# Side-chain replacements in a nanobody against a DUF4357 domain

The surface covered by the nanobody centred on a strand and loop of the target that presented isoleucine, threonine and aspartate side chains. Neighbouring strands, a helical arginine and the N-terminal tail completed the site. The target was a DUF4357 domain-containing protein from Micrococcaceae, possibly represented by a single domain. All structures were modelled, and every statement about binding came from a computed assessment of the interface, not from measurement.

Target sequence: MNESSPAKGTTYYFRHRSCEMEGRLVGEQMLVAARSSARAAARPGAPETILSRRDRLISDGVAEVLGDRFVLKQDHIFTGPGLAVDLMNGGHVREPLKLWRDADGTSLHDIRTNE

Starting nanobody: QVQLVETGGGLVQAGGSLRLSCAASGNDFIFDVMGWYRQAPGKQRELVAAISSPGDTNYADSVQGRFTISRDNAKNAVYLQMNSLTPEDTAVYFCNAIYVKRGRPYEVYEYWGQGTQVTVSS

Computed backbone of the complex, before any changes:
């Protein structure tokens, strides 16, 4: 059965270690808005996979470096909210769903554990 | 009209392997995400694996290291290689695709296949 529907939902914000993202859940994925940004330099010790994936986003024209910022040039869907954090932050963040918050300050972690 | 068609399901012994394929038609755009979900009787549909158009992947913990998702944008297809299968992997497997249509309000469209049965016997 094929289904299609426009996305609706709560906007979530992630602001941590100079990483500033705005996004919406699409099922298990996180659609992160254009102009979301973080430091251009990845975290010390970042895994090579994160570094190469950031480079791929730049070479594909999805992101760019503007000064000391890594910036999404277009809305981009990540396969999960934690994966979005790893790539945009340039390194792993412990328990990232506790840091994705809606406008009222309620985290994704709290919403999913209360369902 | 977009159609997703799964193939490759069937009966396999525990410890065996299967490869699922999903071919999409009716779209003139590249899907932003393609993936596989599964549903066993009496359980909720759960994500198995997803892959974005540039190749970023996400796997359920229960399949990490055993299953590999891949996609071929030229063939408009997504694949799931399933190794080291156990009876707990028995389910109907559904192909899924997501398209983000950019615009002043952007729109997100989600598409599903009909499902293919995978049965793992002990």

Numbering runs sequentially along each chain, without an antibody scheme. Replacements were all in the binder, and each design was made from and compared with the current lead, initially the starting nanobody.

## Asn58→Asp

Asn58, in CDR2, lay against target Thr79 and hydrogen-bonded to its backbone. With aspartate, the nanobody was predicted to bind far more weakly, and no reliable complex emerged. Aspartate has a similar shape but is charged and cannot donate a hydrogen bond, either of which may have mattered.

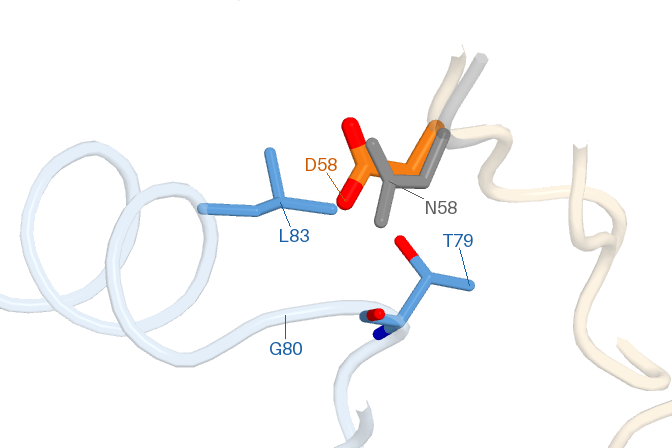
Asn58→Asp beside target Thr79, Gly80 and Leu83, with the old side chain gray, the new one orange and target residues blue. Here and below, any dashes link polar atoms that lie close in one sampled model; a bond that most other predictions lack is treated as absent in the text.

## Asp32→Phe and Val100→Tyr

Asp32 (CDR1) and Val100 (CDR3) both contacted target Ile77, and Val100 also met Leu31. The predicted loss was large, and the binder's placement became uncertain. Two aromatic rings may have overcrowded Ile77, although neither was tested alone.

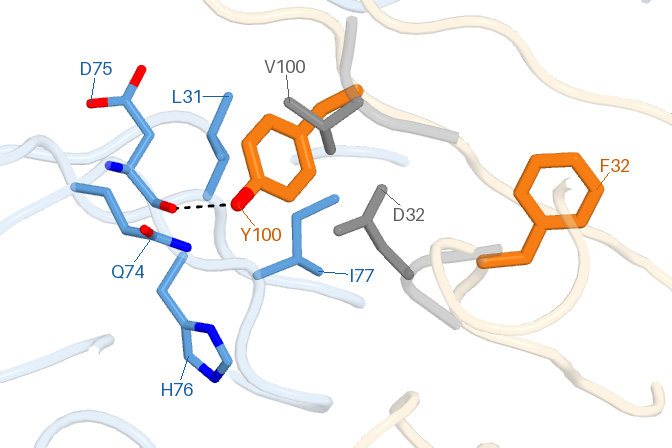
Asp32→Phe and Val100→Tyr near target Leu31 and Ile77.

## Asn58→Tyr and Arg102→Ile

Asn58 and CDR3 Arg102 hydrogen-bonded to the target backbone at Thr79 and Asp75, respectively. This design scored far below the current lead and yielded no dependable structure. Giving up either bond, or adding bulk beside Thr79, could have been responsible.

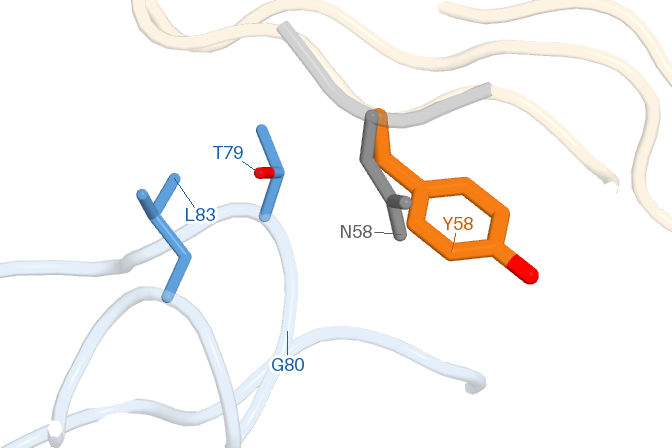
Asn58→Tyr beside target Thr79, Gly80 and Leu83.

## Ala50→Gly and Thr57→His

In CDR2, Ala50 rested on target Thr79, while Thr57 only grazed Thr79 and Leu83. Predicted binding was sharply reduced. Without a trustworthy model, the loss of a methyl group could not be separated from the arrival of a ring.

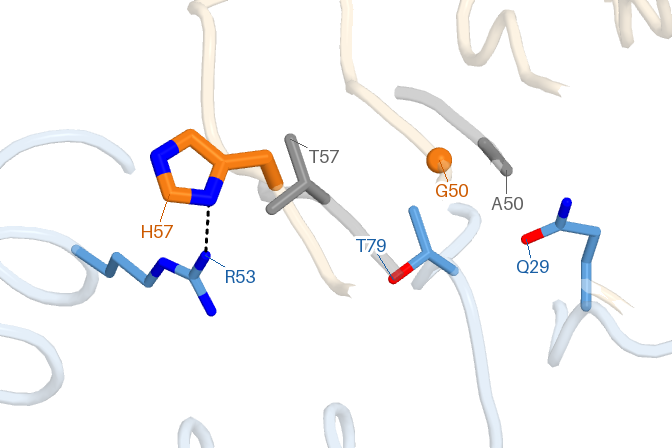
Ala50→Gly and Thr57→His near target Gln29, Arg53 and Thr79.

## Ala50→Gly

Here only the Ala50 methyl against target Thr79 was removed. The predicted effect was strongly negative, again without a settled complex, so glycine alone could account for the preceding result. It probably left a gap or loosened the start of CDR2.

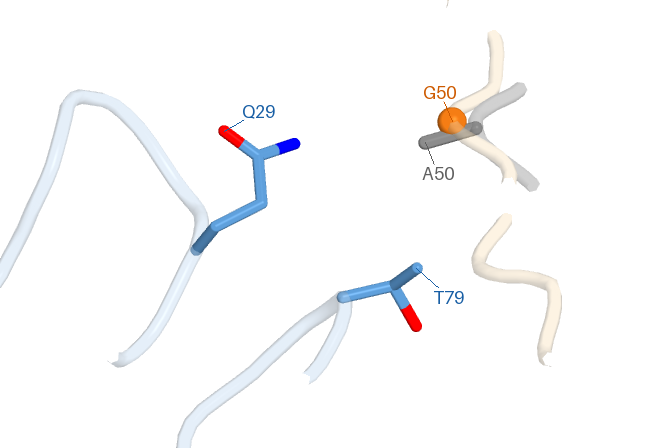
Ala50→Gly beside target Gln29 and Thr79.

## Ser52→Gln and Asn58→Ser

CDR2 Ser52 brushed target Thr79, whose backbone was bonded by Asn58. Predicted binding was essentially unchanged, and the lead was retained. Ser58 kept the contact but not the bond, while Gln52 hydrogen-bonded to the backbone of target Ile77. One bond may have compensated for the other.

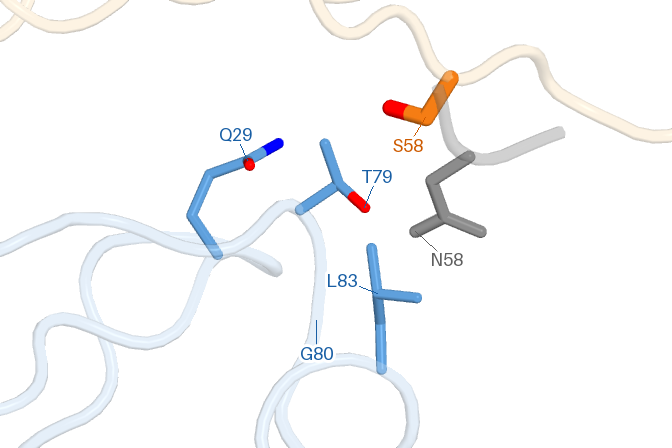
Asn58→Ser near target Thr79, Gly80 and Leu83.

## Thr57→Val and Tyr106→His

Thr57 was peripheral, whereas CDR3 Tyr106 contacted target Arg24, Leu31 and Asp75 and hydrogen-bonded to Arg24. The design scored level with the lead and was not adopted. Val57 remained marginal. His106 hydrogen-bonded to target Asp75 and, backbone to backbone, to Ala7, perhaps offsetting the lost tyrosine contacts.

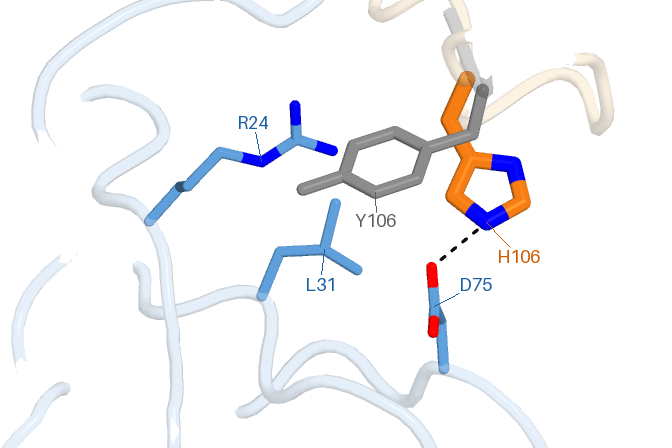
Tyr106→His among target Arg24, Leu31 and Asp75.

## Pro54→Asp and Thr57→Ile

In CDR2, Pro54 skimmed target Arg56 and Asp60, and Thr57 skimmed Thr79 and Leu83. The pair was predicted to bind more tightly and became the current lead. Both new residues touched the target only lightly, but binder Asp56 gained hydrogen bonds to the side chain and backbone of target Thr79. The benefit may therefore have come from repositioning the loop, through either replacement.

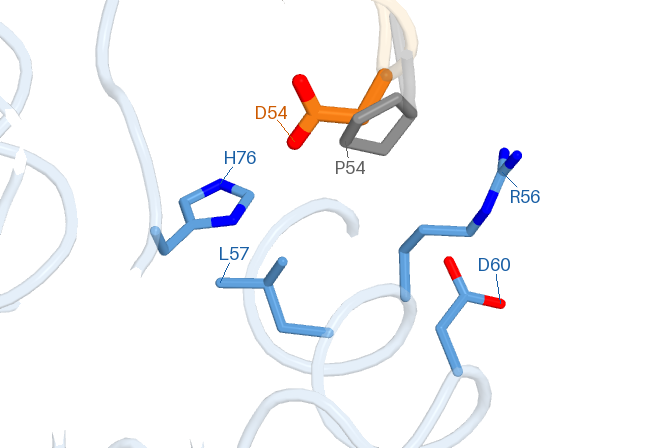
Pro54→Asp near target Arg56, Leu57, Asp60 and His76.

## Asp56→Ser and Ile57→Arg

Binder Asp56 formed a salt bridge with target Arg53 besides its bonds to Thr79, while Ile57 lay at the edge. The result was a predicted loss. Ser56 still touched Arg53 but made none of those bonds, and Arg57 added no firm contact. Removing a negative charge and adding a positive one near Arg53 was probably unfavorable.

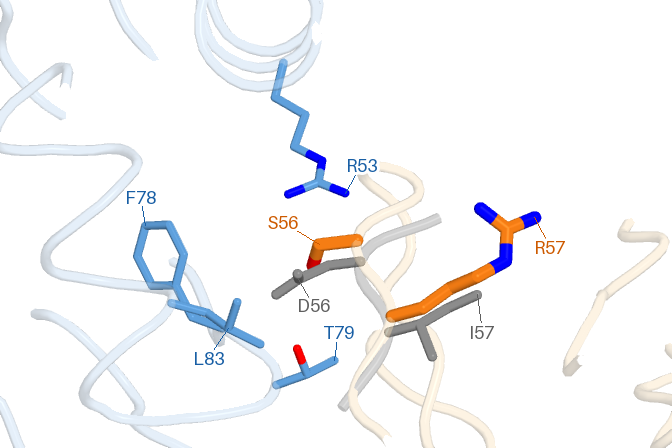
Asp56→Ser and Ile57→Arg near target Arg53, Thr79 and Leu83.

## Arg102→Lys

In the current lead, Arg102 made only glancing contact with target Gln74. Lysine brought a large predicted gain and was carried forward. It had no persistent target contact, so its own interactions did not explain the result. Elsewhere, the binder's Tyr106 backbone bonded to target Arg24 and Tyr109 met Ser5, hinting at a shift in CDR3.

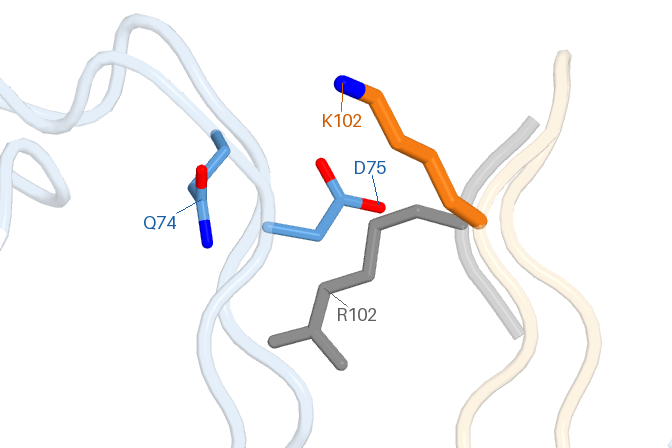
Arg102→Lys beside target Gln74 and Asp75.

## Asp56→Leu and Val100→Leu

Binder Asp56 paired with target Arg53, and Val100 lay against Leu31 and Ile77. This design was predicted to bind more weakly. Leu100 kept the same partners, while Leu56 contacted target Phe78 and Leu87. Those hydrophobic contacts apparently did not repay the lost salt bridge, though Leu100 may have contributed to the loss.

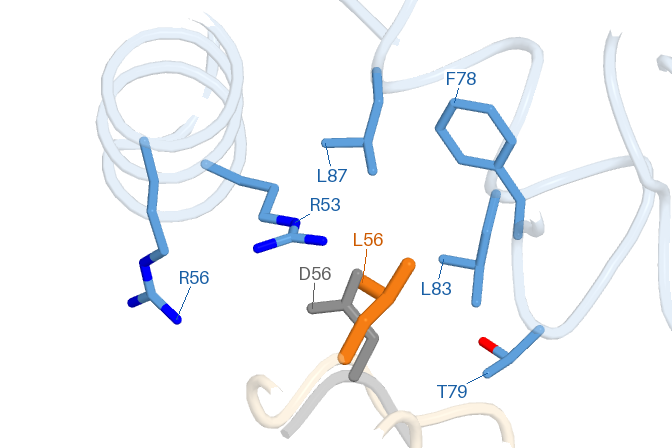
Asp56→Leu near target Arg53, Phe78 and Leu87.

## Tyr106→Arg and Val108→Ile

Tyr106 touched target Asp75 and bonded through its backbone to Arg24. Val108, also in CDR3, contacted Val26 and shared a backbone hydrogen bond with Ala7. Predicted binding was greatly reduced. Arg106 formed a salt bridge with Asp75 but lost the Arg24 bond, and Ile108 added Leu31 to its contacts. Repulsion from Arg24 or crowding at position 108 might have outweighed these additions.

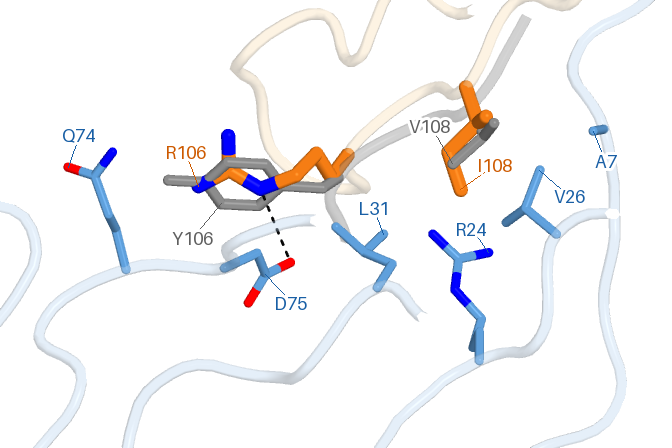
Tyr106→Arg and Val108→Ile among target Ala7, Arg24, Val26, Leu31 and Asp75.

## Ala50→Leu and Asp56→Asn

Binder Ala50 sat against target Thr79, and Asp56 bridged to Arg53. The design scored far below the lead, with no credible binding arrangement. Leucine may have been too large for the space, and asparagine lacked the charge for a salt bridge.

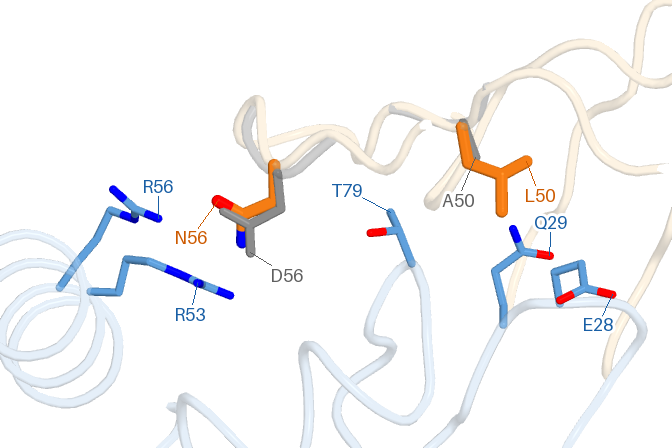
Ala50→Leu and Asp56→Asn, overlaid on the earlier design's pose, near target Gln29, Arg53 and Thr79.

## Asp32→Glu and Tyr106→Ser

Asp32 now scarcely reached target Ile77, while Tyr106 retained its Asp75 contact and backbone bond to Arg24. Predicted binding was improved, and this design became the current lead. The longer Glu32 lay against Ile77, and Ser106 kept the Arg24 bond while adding a hydrogen bond to Asp75. Either could have helped, even though Val100 lost contact with target Leu31.

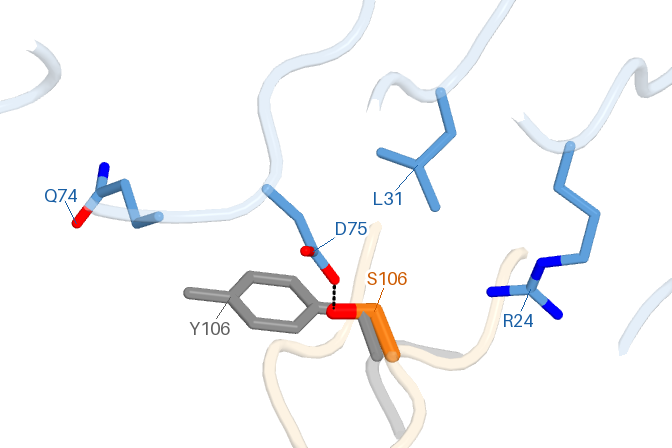
Tyr106→Ser among target Arg24, Leu31, Gln74 and Asp75.

## Ser52→Asp and Pro105→Tyr

Ser52 lightly touched target Thr79, and CDR3 Pro105 had no lasting target contact. The predicted effect was negative. Asp52 contacted Thr79 and formed a salt bridge with Arg53, while Tyr105 stayed unengaged. The contacts did not explain the loss, although removing proline may have loosened CDR3.

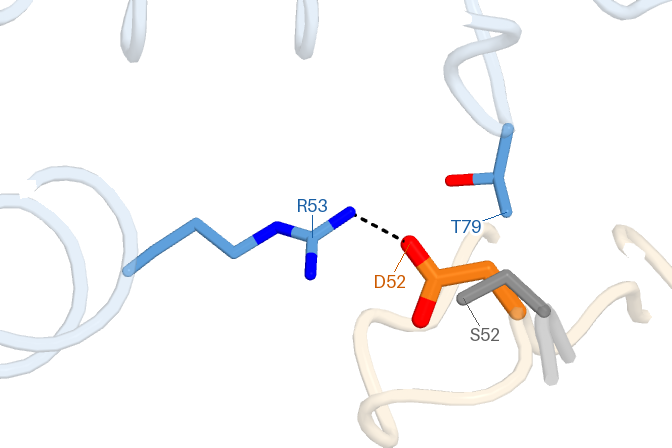
Ser52→Asp beside target Arg53 and Thr79.

## Asn58→Glu and Tyr111→Asn

Asn58 bonded to the target's Thr79 backbone and contacted Thr79 and Leu83, whereas CDR3 Tyr111 merely grazed Asn2. A large predicted loss followed, and the complex could not be modelled reliably. The resemblance to Asn58→Asp suggested that an acid was unwelcome here, though position 111 could also have mattered.

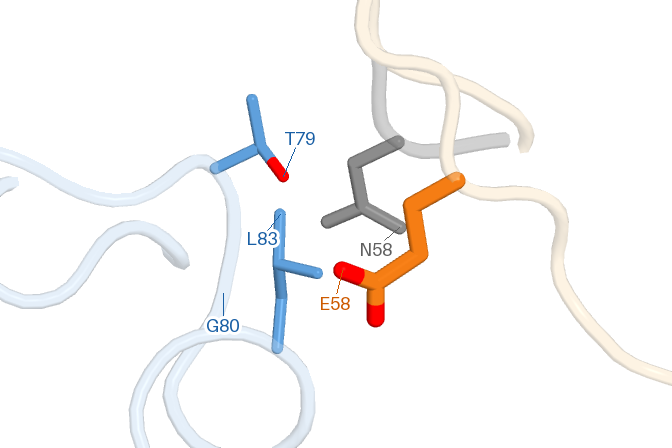
Asn58→Glu beside target Thr79, Gly80 and Leu83.

## Ser52→Val

Ser52 had only slight contact with target Thr79. With valine, the binder was predicted to bind much more weakly. Val52 remained marginal, but binder Val33, Leu47 and Glu110 lost contact with target Gln29, Glu28 and Val26, respectively, while Tyr37 gained a bond to Gln29. The branched side chain may have disturbed how the binder sat.

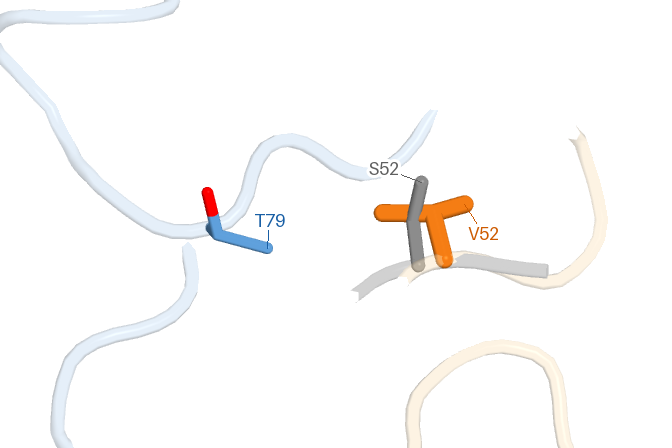
Ser52→Val beside target Thr79.

## Lys102→Arg

Lys102 brushed target Gln74 and Asp75. Restoring arginine left predicted binding about the same, so lysine was kept. Arg102 hydrogen-bonded to the Asp75 backbone, and Val100 regained target Leu31. The earlier advantage of lysine therefore seemed to depend on its sequence context, or partly on variation between predictions.

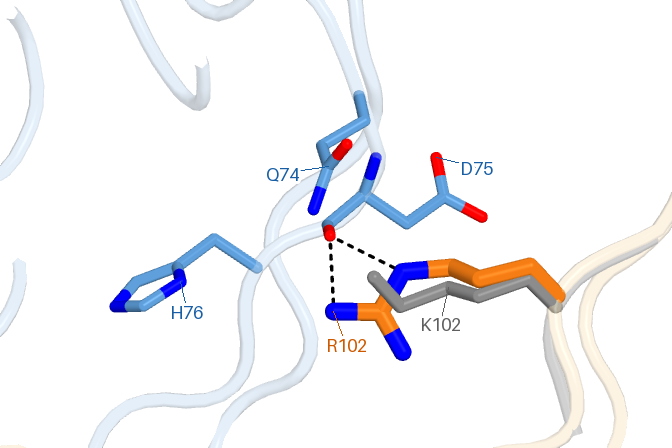
Lys102→Arg near target Gln74, Asp75 and His76.

## The final design

The best design combined Asp32→Glu, Pro54→Asp, Thr57→Ile, Arg102→Lys and Tyr106→Ser. It was predicted to bind far more tightly than the starting nanobody, with a confidently modelled interface.

Final sequence: QVQLVETGGGLVQAGGSLRLSCAASGNDFIFEVMGWYRQAPGKQRELVAAISSDGDINYADSVQGRFTISRDNAKNAVYLQMNSLTPEDTAVYFCNAIYVKKGRPSEVYEYWGQGTQVTVSS

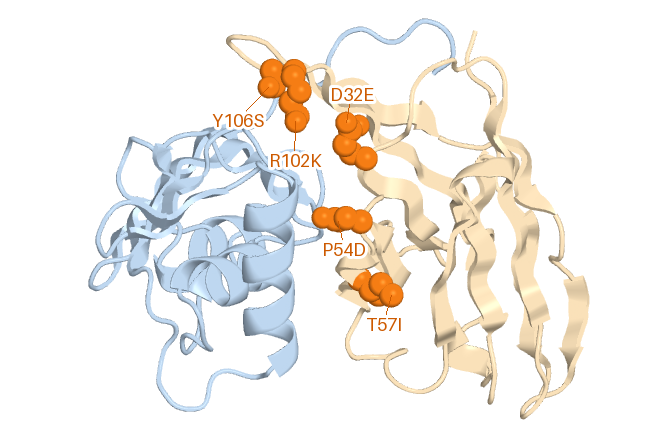
The final complex, with the target pale blue, the binder pale orange and side chains differing from the start as orange spheres.

## What the predictions favored

Around target Thr79, the predictions favored closely fitting binder residues: alanine at 50, serine at 52 and a neutral hydrogen-bond donor, asparagine, at 58. Gln52 with Ser58 was a tolerated alternative. Target Arg53 was best matched by aspartate at binder position 56, as every design replacing it scored lower, though always with a second replacement.

Target Ile77 was covered by binder Glu32, Val33 and Val100, none of them aromatic. In CDR3, the favored arrangement had a small polar residue at 106 bonding to target Asp75, backbone bonds from 106 and 108 to Arg24 and Ala7, and Val108 against Val26. Position 102 accepted lysine or arginine in the final context.

The predictions argued against glycine at binder position 50, valine at 52 and acids at 58, and less conclusively against bulky residues at 32, 50, 58 and 100. New salt bridges from positions 52 and 106 both occurred in designs with weaker predicted binding, so an added charge pair was no assurance of a predicted gain.